Client: The site includes a loop cysteine, the first of a CxxC pair, in a thioredoxin-like fold domain-containing protein from Eubacteriales.

The target sequence: MALFGFGKKKEESCGCTCSASAQCGCSCGSSSEQALVAVLGSGCKNCHTLWENMKQAAQELGLSEPVAYITDMEQIARSGVMSLPAVLVDGRVVSSGRVLSPADAAALLKKELG

The starting minibinder, 92 residues long: GPYRIKKIAEEVAEVVEEIAPLVPDVEMVQNPNVINVELWDNDLWAHNLFIFEDEEYDGLKLMAGGGAEEVRAAFDELVSRARAIVEKYRRQ

The two are predicted to dock like this:
């Protein structure tokens, strides 16, 4: 899954693609790989903290969709994002290069989804 | 290819070691095709340097950005030296 194909709001199909010996990627109606809100990060501690804060913010705003955490560096590099960690809402970069506090994360989501 | 990214990473790591005492935090992440170096300031702003192979766009690409003002001088030095390293390995 390339970041550029991060689901530009298109839902390719509703289906489950499971392998008996691998992680099940079953997703319907709201793909985790095409999440409305995503955090792109290197996997470092600070990037993980941003993801946690974004999840808290999404929960506080009543979003039912999970916040994706994308750490595939090849996908991230090809996305054109200039700095990590980054927050994407509906495929648009809305924050990059800093860790948002839970309050700032909530304000950001309210602004971008409101 | 991937062996070139590995060689570049070895040289960039030496620069990172020189930069590390000058900044609040630095993280270097590498896989076979991508190098990422993050410099963090005390307010949890970051600059990132990416170096990767991009065969579709004809070679070795370097991208840099961020807003970590307190570490800008160190970051500019890292980018400058990384650019020189990349030019050594630029595929013809």

How do they meet?

Consultant: The binder lays a four-stranded sheet across the site. Strand 1 touches that cysteine, target C44, while strands 2 and 3 cover the helix bearing target M73 and the loops around target L84 and V99. All structures and outcomes here are computed predictions, and no experiment confirms them.

Client: The first round changes the binder by E38→N/N48→L/G65→N. What happens?

Consultant: It comes out far behind in the prediction, with no reliable docking. Originally, E38 on strand 2 hydrogen-bonds to target S42, N48 on strand 3 bonds to target S83 and the L84 backbone, and G65 on strand 4 grazes target M82. Leucine's side chain cannot hydrogen-bond, but any of the changes could be responsible.

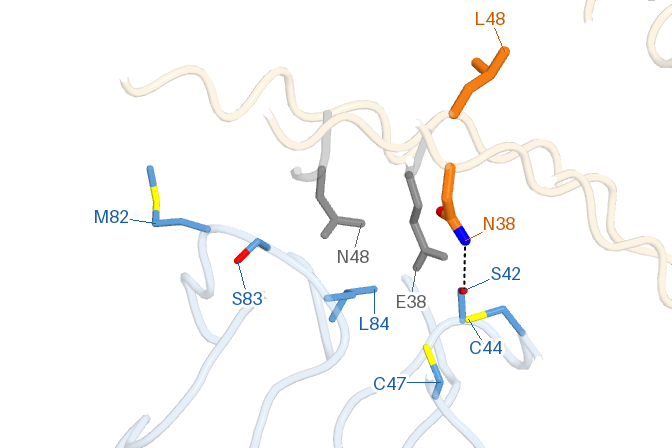
E38→N/N48→L near target S42, S83 and L84, with old side chains gray, new ones orange and target residues blue. The close-ups each come from a single predicted structure, whose polar contacts are dashed; the text goes by what most predictions agree on, which may be fewer bonds.

Client: What about W45→R, on strand 3?

Consultant: It is predicted to improve binding and becomes the running best. Arginine rests against target R98 as tryptophan did, while binder E27 leaves target C44. Like charges usually repel, but arginines can stack their flat ends, which may happen here.

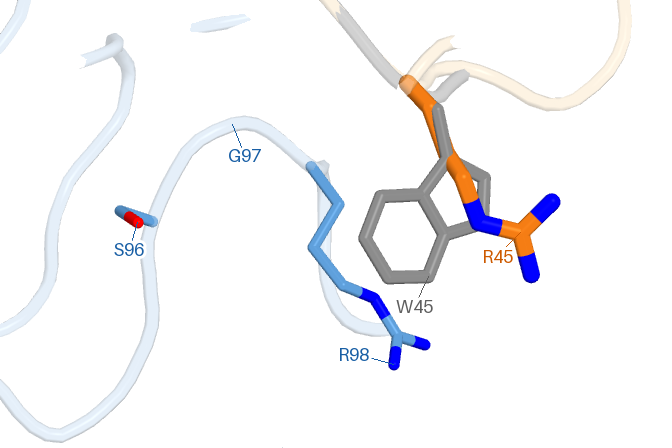
W45→R beside target G97 and R98.

Client: And R45→L?

Consultant: The predicted effect is strongly negative, so R45 stays. With no trustworthy pose, the contact with target R98 cannot be followed. Leucine may lack the reach and flat face that arginine and tryptophan share.

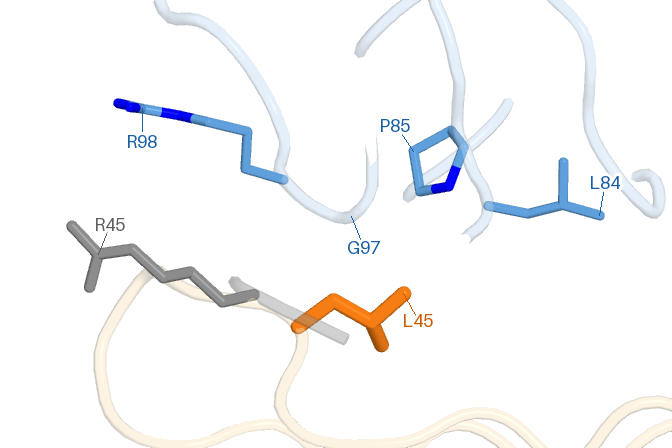
R45→L near target G97 and R98.

Client: How does W40→L/F50→Q fare?

Consultant: It is predicted to weaken binding severely, and the docking becomes uncertain. In the running best, W40 on strand 2 covers target N46, P85 and V99, and F50 on strand 3 covers target M73, M82 and L84. Removing both rings probably leaves these largely nonpolar patches poorly filled, though their shares cannot be separated.

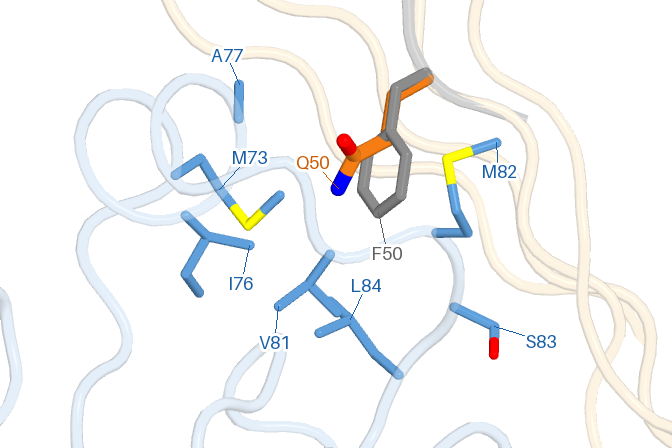
F50→Q, laid onto the earlier pose, near target M73, M82 and L84.

Client: What does L44→V/F52→Y do?

Consultant: The pair is predicted to be very harmful. On strand 3, valine keeps leucine's packing and backbone hydrogen bond with target V99, and tyrosine touches target A77 as phenylalanine did. The contacts leave this loss unexplained.

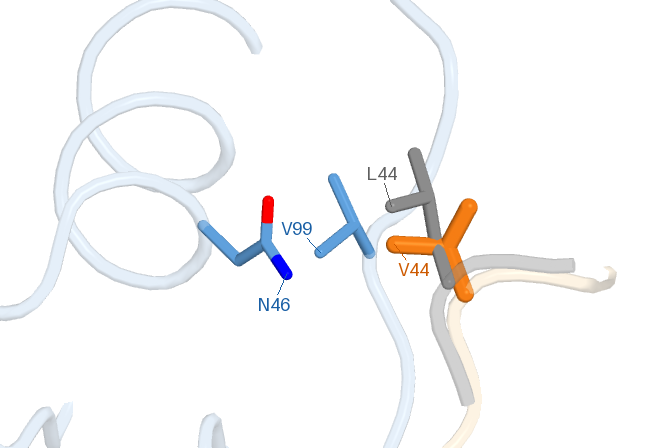
L44→V beside target N46 and V99.

Client: And W40→F?

Consultant: It comes out behind in the prediction. Phenylalanine keeps target N46 and P85 and picks up C44, but loses V99. Contacts appear elsewhere, including a hydrogen bond from binder D25 to target N46, without making up the difference. Tryptophan's larger ring seems better able to span this patch.

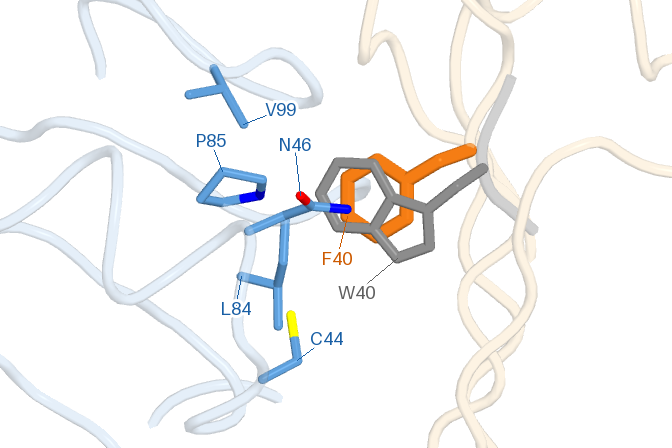
W40→F among target C44, N46, P85 and V99.

Client: What follows from E27→Y/A46→S?

Consultant: The predicted effect is positive, and both enter the running best. On strand 1, tyrosine lies against target S42 and C44, where glutamate only brushed C44. On strand 3, serine keeps the backbone bond to target G97 and adds a hydrogen bond to the target L84 backbone. Binder W40 also reaches target C44. Either the broad ring or the small hydroxyl could account for the gain.

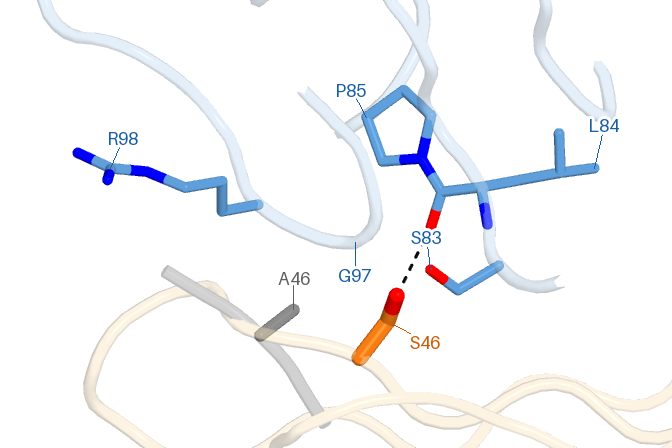
A46→S near target S83, L84 and G97.

Client: How about Y57→R/G65→A?

Consultant: That is predicted to impair binding. Loop position 57 makes no lasting target contact with either residue. Alanine presses on target M82, which glycine only grazed, while binder M63 loses target G80. The added methyl may crowd that loop, though the arginine could also matter.

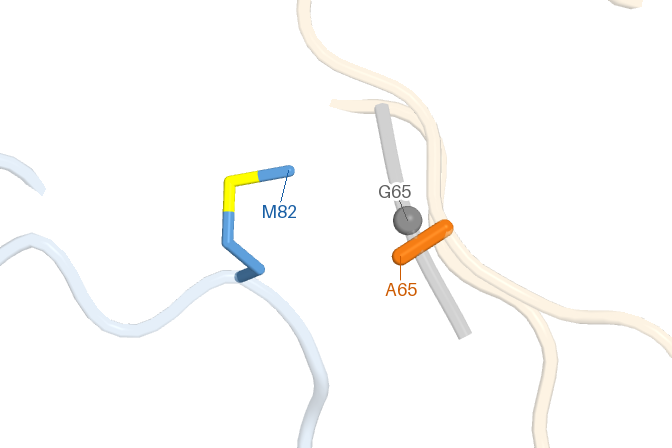
G65→A beside target M82.

Client: And M63→Q, on strand 4?

Consultant: It is predicted to be harmless but brings no gain, so methionine stays. Packing against target G80 and M82 gives way to a hydrogen bond with the target V81 backbone. Binder F52 gains target R78, and F50 loses target M82. The polar contact may roughly compensate for the nonpolar ones.

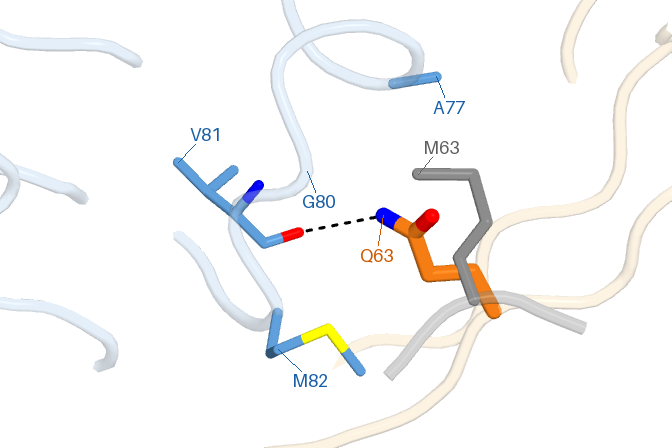
M63→Q near target G80, V81 and M82.

Client: Where does V34→I/E38→L/E56→Q land?

Consultant: Far behind in the prediction. On strand 2, isoleucine keeps valine's contacts with target M73 and E74 but loses A77. Leucine gives up the hydrogen bond to target S42 and leans on L84. Loop position 56 has no steady contact either way, and binder N33, S46 and F50 each lose some packing. The missing bond is a plausible cause, but it is not isolated.

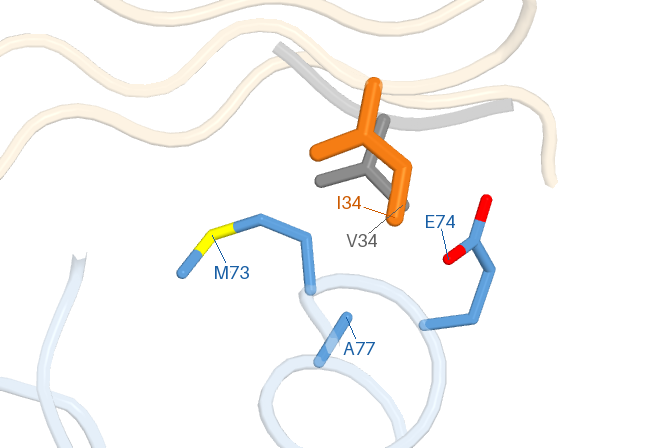
V34→I beside target M73, E74 and A77.

Client: What about L44→W?

Consultant: The predicted effect is neutral, and leucine stays. Tryptophan preserves the packing and backbone bond with target V99 and also touches target N46. There appears to be room for bulk here, but little reward for it.

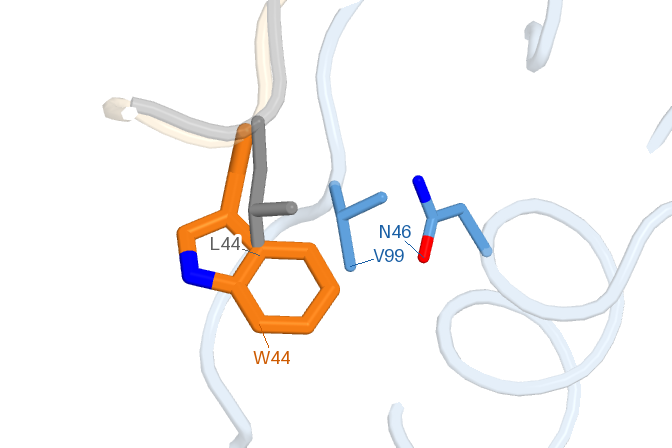
L44→W beside target N46 and V99.

Client: And N31→D/E38→Y/N48→G?

Consultant: Together they are predicted to impair binding greatly. Aspartate on strand 1 settles against target M73, which asparagine only skimmed. Tyrosine touches target S42 and L84 but lacks glutamate's hydrogen bond, and glycine gives up asparagine's packing and its bond to the target L84 backbone. Binder F50 gains target A77, while W40 loses target C44. The new packing probably cannot replace the polar anchors.

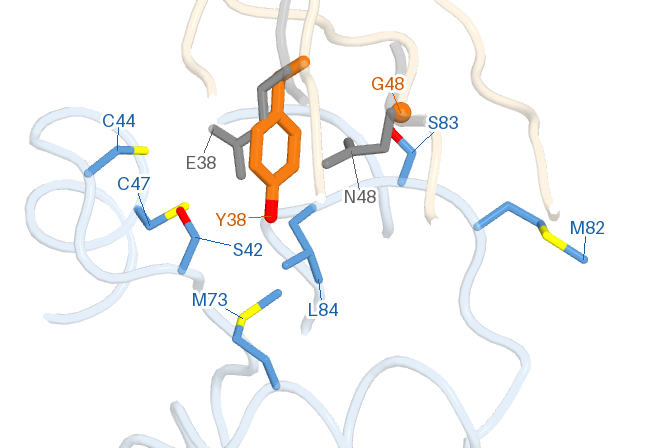
E38→Y/N48→G near target S42, S83 and L84.

Client: How does R45→W/S46→A compare?

Consultant: Restoring these starting residues is predicted to be harmful. Tryptophan still lies on target R98, without the like charge. Alanine keeps the backbone bond to target G97 but cannot make serine's bond to the target L84 backbone. Hydrogen bonds to target S83 appear from the binder's A46 backbone and N48. Since arginine has already beaten tryptophan alone, this round cannot establish serine's own worth.

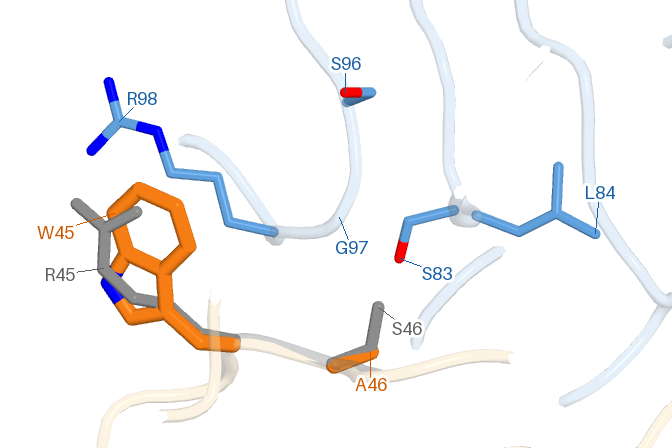
R45→W/S46→A near target L84, G97 and R98, with the old binder laid onto the new pose.

Client: What does E38→D do?

Consultant: It is predicted to weaken binding sharply. Aspartate keeps both the charge and the hydrogen bond to target S42. Elsewhere, binder S46, F50 and M63 lose packing on target G97, M82 and G80 respectively, while Y27 gains target G43 and N48 bonds to target S83. Perhaps the shorter side chain reaches its partner only by shifting the sheet.

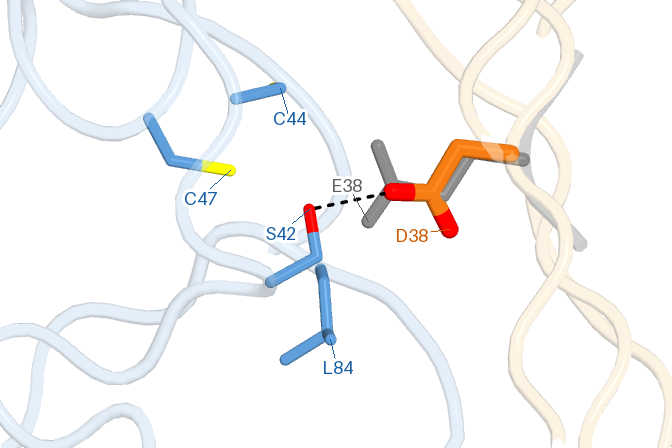
E38→D near target S42, C44 and C47.

Client: And N31→H/N33→S/Y57→W?

Consultant: It comes out ahead in the prediction and becomes the running best. Histidine rests on target M73, which asparagine hardly reached. In the following loop, serine keeps the hydrogen bond to target E74 with less packing, and W57 has no steady target contact. Binder S46 and N48 gain bonds to target S83, while F50 loses target M82. A ring against methionine is favorable chemistry, but the credit belongs to the group.

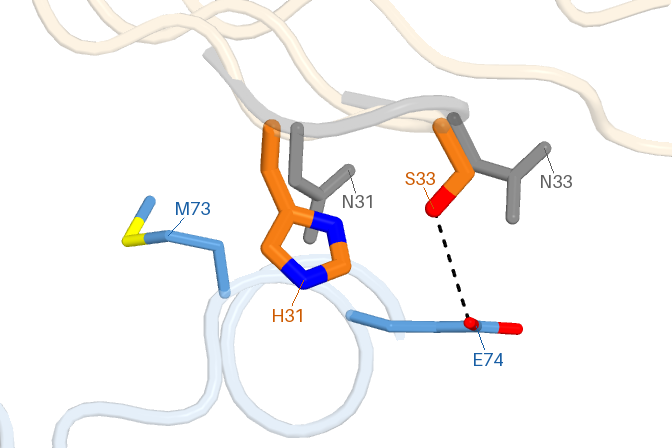
N31→H/N33→S beside target M73 and E74.

Client: What is the effect of V34→I/M63→I?

Consultant: The predicted effect is negative, so neither is kept. I34 again loses target A77, and I63 keeps target M82 but loses G80. The bonds from binder S46 and N48 to target S83 disappear, as does F50's contact with target I76. Either isoleucine may seat the sheet less well.

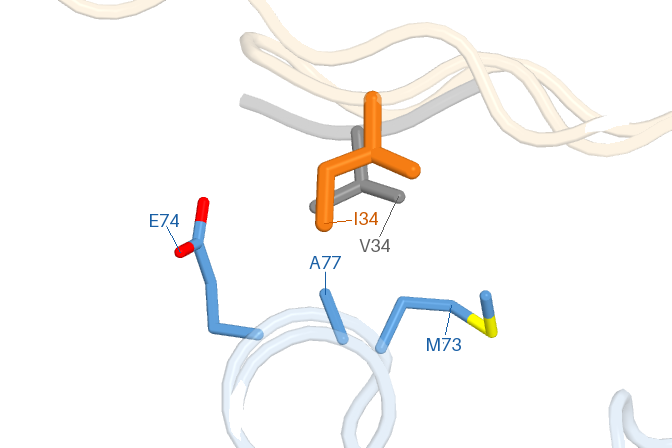
V34→I near target M73, E74 and A77.

Client: And Y27→E/H31→N/N36→H?

Consultant: The set is predicted to be highly harmful. Glutamate keeps target C44 but loses S42, and N31 only skims target M73. On strand 2, H36 touches target M73 as asparagine did. Losing the strand 1 rings may explain it, but the new histidine could contribute too.

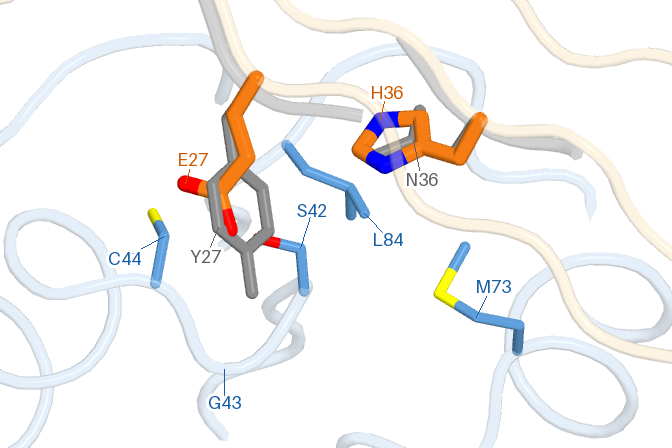
Y27→E/N36→H near target S42, C44 and M73.

Client: Which design is best overall?

Consultant: The one carrying E27→Y/N31→H/N33→S/W45→R/A46→S/Y57→W. It comes out far ahead of the start in the prediction, with a confidently modelled interface.

Its sequence: GPYRIKKIAEEVAEVVEEIAPLVPDVYMVQHPSVINVELWDNDLRSHNLFIFEDEEWDGLKLMAGGGAEEVRAAFDELVSRARAIVEKYRRQ

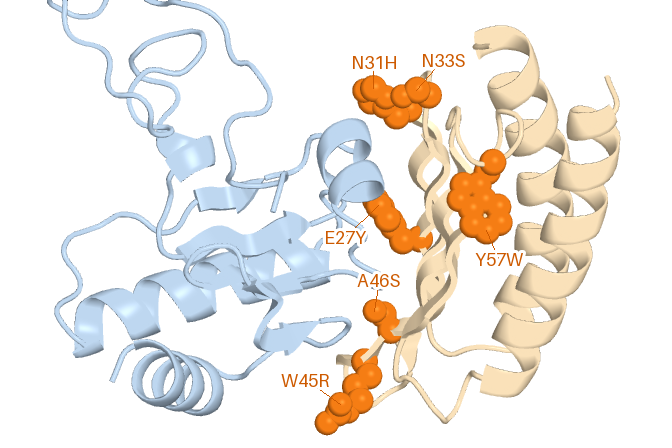
The final complex, with the target pale blue, the binder pale orange and the changed side chains as orange spheres.

Client: So what does this target want from a binder?

Consultant: The predictions favor a sheet that combines broad side chains with well-placed hydrogen bonds. Single changes give the clearest support to binder E38 reaching target S42, W40 spanning target C44, N46, P85 and V99, and R45 lying against target R98.

Grouped changes suggest, less firmly, rings at binder 27 and 31 over target C44 and M73, and small polar residues at 46 and 48 for target S83 and the L84 backbone. They are also consistent with keeping binder V34 and F50 against the target's M73 helix, and leaving G65 small. Binder 44 and 46 hold target V99 and G97 through backbone bonds. Position 44 tolerates tryptophan, and 63 tolerates glutamine.

The predictions argue against shortening binder E38, shrinking W40 or putting leucine at 45. They also urge caution about trading polar anchors for nonpolar bulk, and about assuming that a similar side chain will fit equally well.